# Side-chain preferences of a nanobody modelled against a bacterial PIN domain

The surface covered by the binder was a largely helical patch on a bacterial PIN domain-containing protein. Two stretches of the chain formed it, and both mixed aliphatic side chains and serines with several acidic residues.

Target sequence: MRVLLDTHILLWTLSDDPKLSGKARKLIESATEIYISTASFWEMAIKVGLGKLNVDLEGIRDSCLESGFIELPVTFEHAIAVKDLEHHHRDPFDRLIVATTMTEPMKLLTADPMVAKYTSLAILV

The binder was a nanobody (VHH) of 115 residues.

Starting sequence: QLQLVESGGGLVQAGGSMRLSCAASRNIRGYSIGWHRQAPGKQRELVAKIDAVLPNYADSVKGRFTISRDNTKNTVYLQMNSLKVEDTAVYYCAAKEVIKPFGYWGQGTQVTVSS

Predicted starting complex, target first:
């Protein structure tokens, strides 16, 4: 099963955060391929620059690579597909991640019920 | 194969400070590195952990201990300040891969805090 992690799931996975559910842990351990969107790094970089997130972005990239997580670049098709999404919420990074999920397609792990409303490909964990 | 070697332990008076080092045999990027301790008659407990996100501390050491890493030296440090007799233990450096339990362990270094 090819799986995309949203930004929160990624951070909780790398930090072994208690917020990461047992369901999420099992899915991550059993996934054939784990993808990380470059949109998640863009989102984190904005928050680091604003002082709202304190993480080592180069370290996160290195941890992803060492863990065998696969970089998924944002494509024209991912970005264009955002125009077709319903308006359940307004977070542009979440909406791009959802559009990416539907365009590939692959499964998306998320802890946000609003994100899970967009597609049956989203797995609420 | 990742190997870990602790150093810096010894005897210190209560209220004093000590710095432990954990030297790794290879690049430690992508690992979570932790210090665990085991006092006589007690179970081993996680004291401090550092990964790419943020350092994390047991409540009993917050504000007194600081974990840091120097990736250029493949070394993790534990700065221990305001030491108490109850901090007396064997301190182990350990490392883990993402999602997995701690699987790489040093031999341990004794820290003894006397009153």
């Amino acid at each position: 099963m090819r799986v995309l992690l949203d930004t929160h799931i990624l951070l909780w996975t790398l930090s072994d955060d208690p917020k990461l559910s047992g369901k999420a842990r099992k899915l991550i351990e059993s996934a054939t391929e784990i993808y990380i969107s470059t949109a998640s790094f863009w989102e984190m970089a904005i928050k680091v620059g604003l002082g709202k997130l304190n993480v080592d972005l180069e370290g996160i990239r290195d941890s992803c690579l060492e863990s065998g997580f696969i970089e998924l670049p944002v494509t024209f098709e991912h970005a264009i597909a955002v125009k077709d999404l319903e308006h359940h919420h307004r977070d542009p990074f979440d909406r791009l991640i959802v559009a990416t999920t539907m365009t590939e397609p692959m499964k998306l792990l998320t802890a946000d019920p609003m994100v899970a409303k967009y597609t049956s490909l989203a797995i609420l964990v | 194969q990742l190997q870990l070697v602790e150093s810096g332990g010894g005897l210190v008076q209560a209220g004093g400070s000590m710095r432990l080092s954990c030297a790794a045999s290879r690049n430690i990027r992508g690992y979570s590195i932790g210090w665990h301790r085991q006092a006589p008659g007690k179970q081993r407990e996680l004291v401090a952990k550092i990964d790419a996100v943020l350092p994390n501390y047991a409540d009993s050491v917050k504000g007194r201990f600081t974990i840091s890493r120097d990736n250029t030296k493949n070394t993790v440090y534990l700065q221990m300040n305001s030491l108490k007799v109850e901090d007396t233990a064997v301190y182990y450096c350990a490392a883990k891969e993402v999602i997995k339990p701690f699987g790489y362990w040093g031999q341990g270094t004794q820290v003894t805090v006397s009153s």

On the target, the first stretch ran from L11 to E29 and the second from N54 to S67. Numbering is sequential along each chain and follows no antibody scheme. Binding was never measured, and every structure and outcome described here came from computational prediction. Each step made one edit to the current lead, meaning the best design up to that point.

(1) The series began with V to L at position 53, in the binder's CDR2. The starting design could not be placed reliably on the target, so V53 had no assignable contacts. In terms of predicted binding, the edit was a setback. The variant could not be placed either, which left no structural explanation, and V53 was retained.

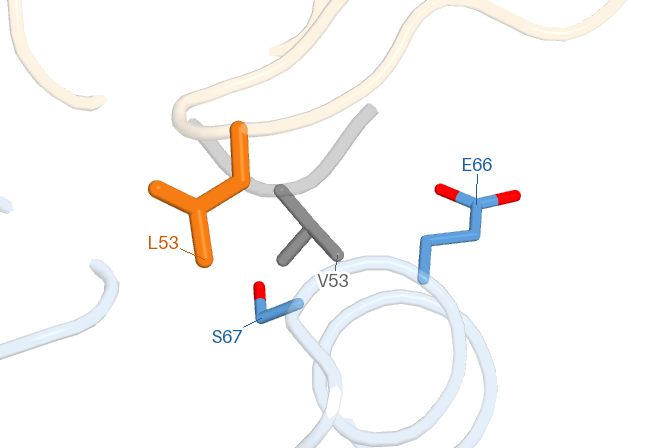
The V to L edit at position 53, with the old binder laid onto the new pose, showing the old side chain in gray, the new one in orange and target residues E66 and S67 in blue. These views use one predicted model apiece and draw its polar contacts as dashes; the description keeps to bonds found in a majority of the models.

(2) The next edit was D to V at position 51, a CDR2 residue whose partners were likewise undefined. The prediction marked this variant as probably a worse binder than the current lead. Its placement remained uncertain, so the loss could not be traced to any contact, and the edit was dropped.

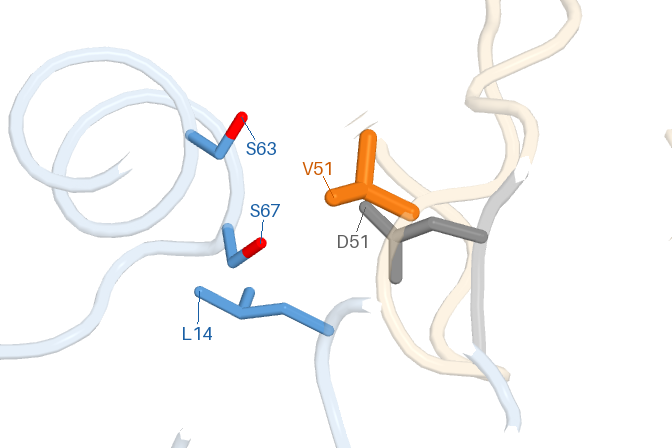
The D to V edit at position 51, with the old binder laid onto the new pose, beside target L14, S63 and S67.

(3) A to R at position 52 replaced a small CDR2 residue, also without assignable contacts, with a long cationic one. The edit made modelled binding weaker and was not kept. No dependable pose emerged to explain why, although the result suggested that adding positive charge was not enough to engage this acidic patch.

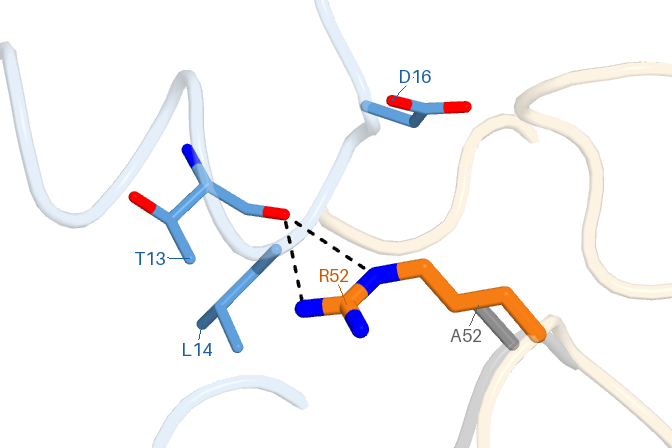
The A to R edit at position 52, with the old binder laid onto the new pose, beside target T13, L14 and D16.

(4) P to T at position 55 removed a CDR2 proline whose relation to the target was unresolved. Predicted binding after the edit was better than that of the current lead, and the variant took its place. The nanobody now adopted a defined pose, yet T55 made no consistent contact with the target. The benefit was therefore probably indirect: proline restricts the backbone, and its removal may have let neighbouring residues settle against the surface.

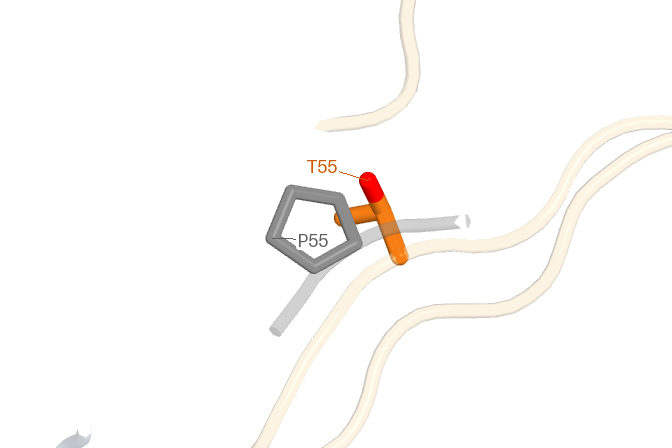
The P to T edit at position 55, with no target residue near enough to be drawn.

(5) G to T at position 30 altered a CDR1 glycine whose backbone formed a hydrogen bond to target S63. With this variant, binding was expected to decrease, so G30 stayed. T30 lay against target D62, S63 and E66, but the hydrogen bond was gone. Binder R29 also lost its salt bridge to target E58, and binder Y31 lost its hydrogen bond and packing with target E66. A branched side chain apparently displaced the loop from a close fit that glycine had allowed.

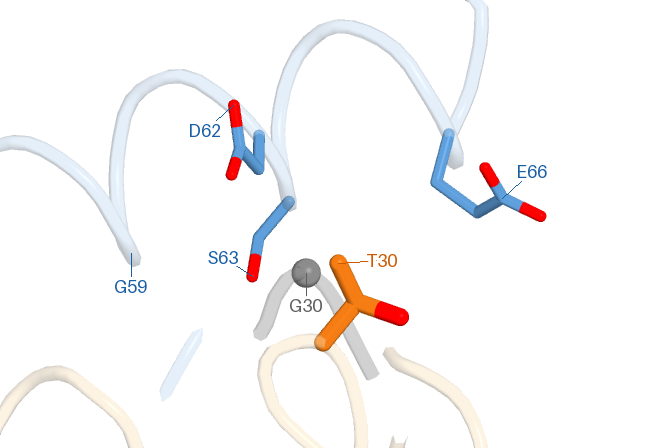
The G to T edit at position 30, with target G59, D62, S63 and E66.

(6) D to P at position 51 replaced an aspartate that, in the current lead, rested against target S15. For computed binding, this was a large step backward, and the edit was discarded. The variant had no reliable pose to inspect. One possibility was that the aspartate helped to hold CDR2 in shape, as short polar side chains often do in turns.

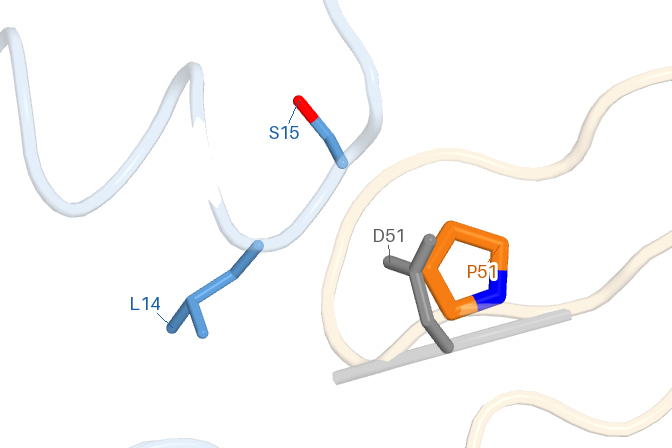
The D to P edit at position 51, overlaid on the earlier design's pose, with target L14 and S15.

(7) V to G at position 98 removed a CDR3 side chain that sat against target T13 and L14. The variant was predicted to be a better binder and became the current lead. G98 only grazed target S63, E66 and S67, on the other stretch of the site. Such light contact hardly explained the gain, but the change of neighbours suggested that a flexible glycine let CDR3 follow a more suitable path.

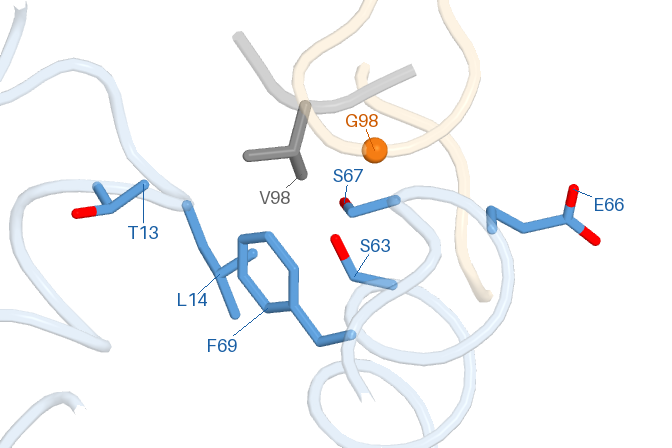
The V to G edit at position 98, with target T13, L14, S63, E66, S67 and F69.

(8) D to I at position 51 put a branched hydrophobic residue in place of the aspartate touching target S15. The edit made predicted binding much weaker and was set aside. The nanobody could no longer be positioned with confidence. As with valine, a nonpolar side chain seemed unable to supply what aspartate did.

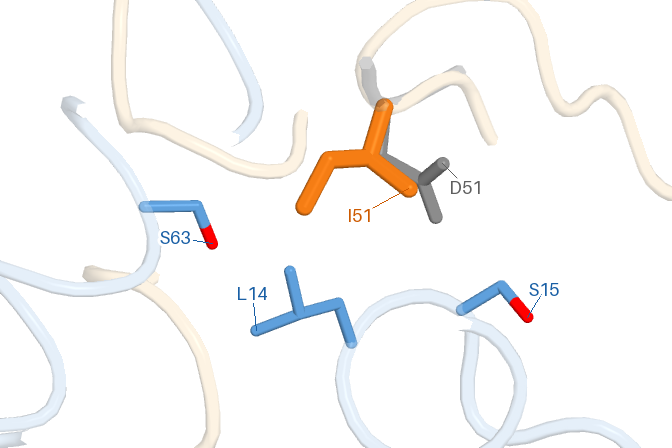
The D to I edit at position 51, overlaid on the earlier design's pose, with target L14, S15 and S63.

(9) A to F at position 52 enlarged a residue that fitted against target G59 and I60 and shared a backbone-to-backbone hydrogen bond with target D56. Modelled binding afterwards was far worse than that of the current lead, which kept its alanine. F52 preserved those contacts and also reached target L14 and S63, but binder V53 lost its packing against target L11, S15 and I60. The ring probably crowded its neighbour out of a more valuable, largely hydrophobic contact.

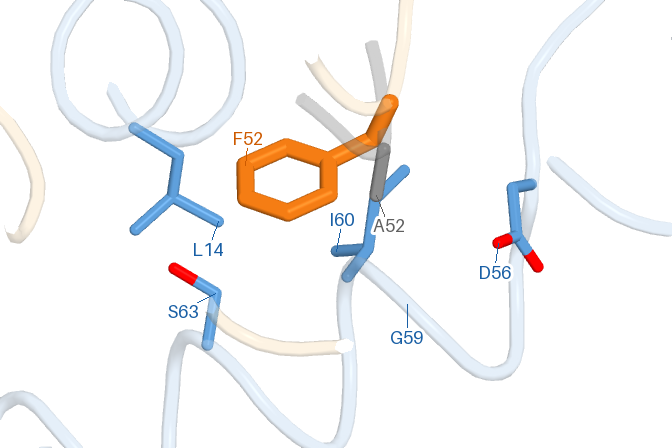
The A to F edit at position 52, with target L14, D56, G59, I60 and S63.

(10) D to Q at position 51 exchanged the aspartate beside target S15 for a longer, neutral amide. Binding was expected to fall sharply relative to the current lead, and the edit was not carried forward. No trustworthy pose was obtained. Polarity alone was apparently insufficient at this position.

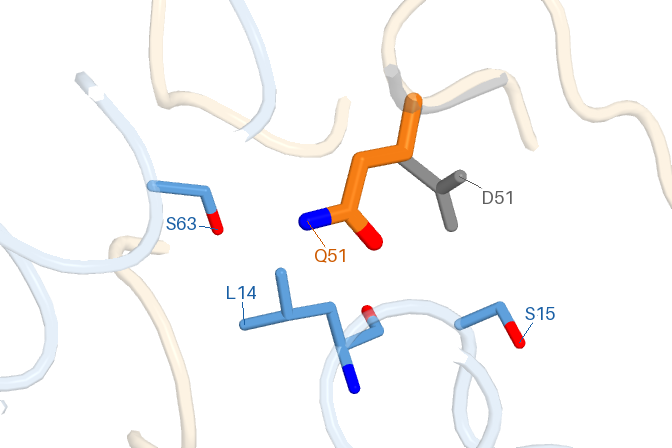
The D to Q edit at position 51, overlaid on the earlier design's pose, with target L14, S15 and S63.

(11) R to W at position 29 replaced a CDR1 arginine that formed salt bridges with target D56 and E58 and lay along E58 and G59. In terms of predicted binding, the edit was a major loss, and R29 was retained. W29 contacted target E58, G59 and D62 and made a backbone hydrogen bond to S63, while binder R69 gained a salt bridge to target D56. These contacts apparently could not replace a positive charge positioned to serve two carboxylates.

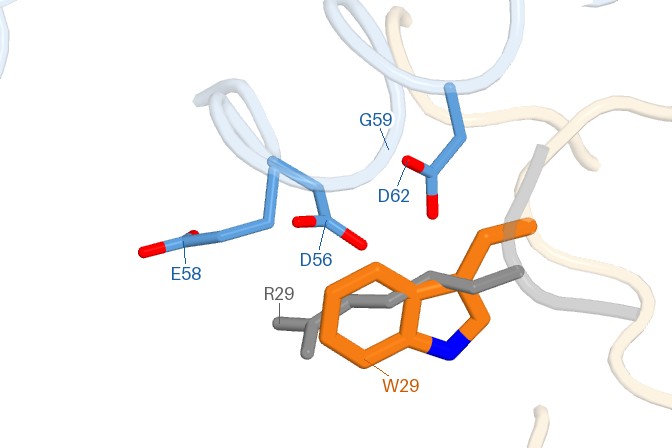
The R to W edit at position 29, with target D56, E58, G59 and D62.

(12) R to A at position 29 cut the same arginine, the partner of target D56 and E58, back to a methyl group. The computation indicated a poorer binder than the current lead, which was left unchanged. A29 touched target D62 and hydrogen bonded through its backbone to S63, and a like-charge approach between binder E97 and target E66 disappeared. Both replacements had removed the arginine's salt bridges, the likely common cause, and tryptophan's bulk may have accounted for its larger penalty.

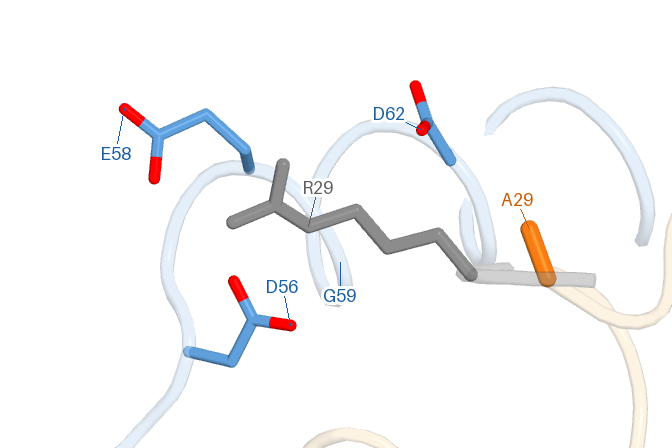
The R to A edit at position 29, with target D56, E58, G59 and D62.

(13) D to H at position 51 introduced an imidazole ring where aspartate had met target S15. The edit greatly weakened computed binding and was dropped. The variant's placement was too uncertain for contacts to be read. Histidine can form hydrogen bonds, but it presumably lacked the shape or charge required here.

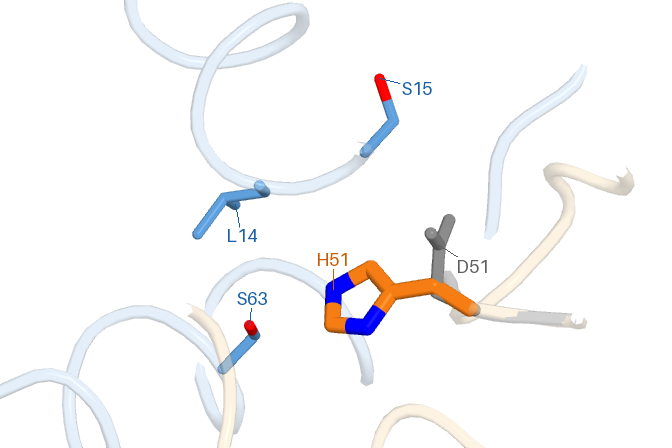
The D to H edit at position 51, overlaid on the earlier design's pose, with target L14, S15 and S63.

(14) D to E at position 51 lengthened the side chain next to target S15 by one methylene while keeping its charge. Predicted binding after the edit was far below that of the current lead, so D51 remained. Again there was no dependable pose. Since negative charge did not suffice, aspartate's short reach probably mattered, although its contact with S15 did not by itself explain so strict a preference.

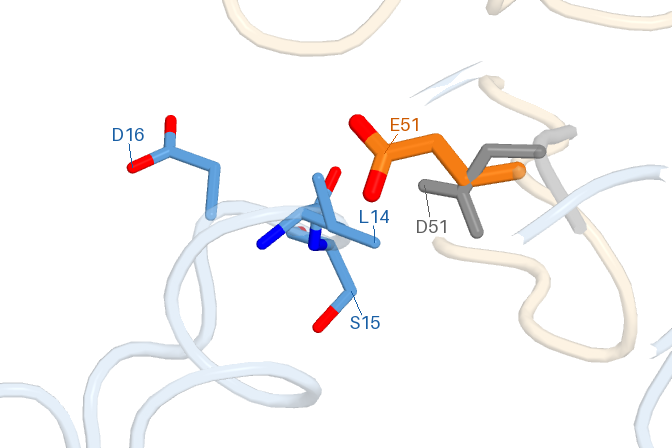
The D to E edit at position 51, overlaid on the earlier design's pose, with target L14, S15 and D16.

(15) E to L at position 97 replaced a CDR3 glutamate that lay close to target E66, another acidic residue. With this variant, binding was expected to increase greatly, and it became the current lead. L97 packed against target E66, and binder R26 gained a salt bridge to the same residue. The edit probably relieved charge repulsion, offered a nonpolar surface to the glutamate's methylene groups and made its carboxylate more available to the arginine.

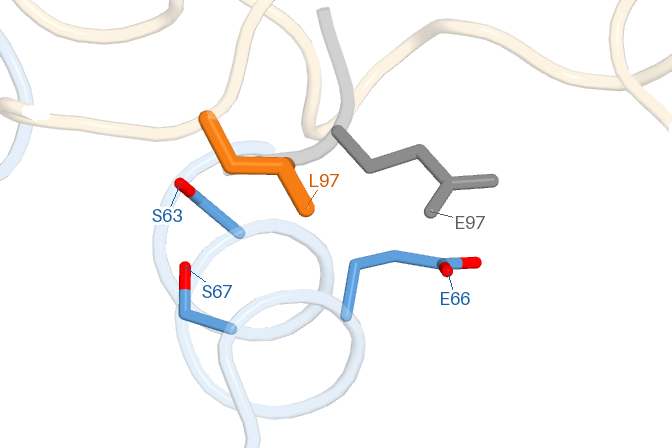
The E to L edit at position 97, with target S63, E66 and S67.

(16) K to P at position 96 replaced a CDR3 lysine that lay against target D16 and formed a salt bridge with it. For modelled binding, the edit was a severe setback, and K96 was kept. The variant could not be placed reliably. Loss of the charge pair and proline's constraint on the backbone were both plausible causes, and this edit could not separate them.

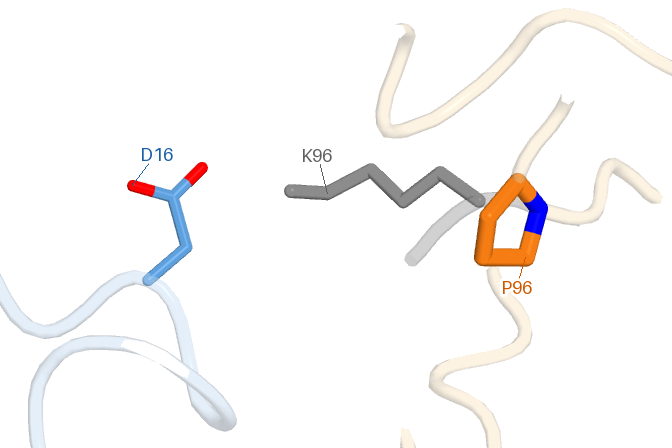
The K to P edit at position 96, overlaid on the earlier design's pose, with target D16.

The best design overall was the lead from step 15, which carried P to T at position 55, V to G at position 98 and E to L at position 97. Its predicted binding was far better than that of the starting design, and its interface was modelled with confidence.

Final sequence: QLQLVESGGGLVQAGGSMRLSCAASRNIRGYSIGWHRQAPGKQRELVAKIDAVLTNYADSVKGRFTISRDNTKNTVYLQMNSLKVEDTAVYYCAAKLGIKPFGYWGQGTQVTVSS

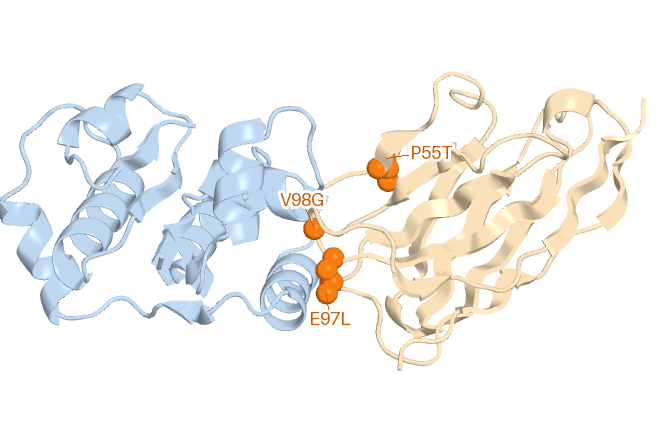
The whole final complex, with the target in pale blue, the binder in pale orange and the side chains that differ from the start as orange spheres.

Taken together, the predictions favoured a binder that met the target's acidic residues with well-placed positive charges. Binder R29 paired with target D56 and E58, binder K96 with target D16, and binder R26 with target E66. Nonpolar contacts complemented these pairs: binder V53 lay against target L11, S15 and I60, and binder Y31 and L97 against target E66. Binder I99 spanned target T13, D16, R25, I28 and E29, while binder K49 and L54 engaged target S15. Positions 26, 31, 49, 54 and 99 were never edited, so their importance was inferred from modelled contacts alone.

The predictions also favoured small binder residues where the fit appeared close or a loop needed freedom, namely glycine at 30 and 98 and alanine at 52. They preferred threonine to proline at 55, and aspartate to every alternative tried at 51. They argued against added bulk at 30, 52 or 53, although the last was tested only before a pose was defined. They likewise disfavoured removing the arginine at 29, placing proline at 96, or leaving an acidic side chain at 97 beside target E66.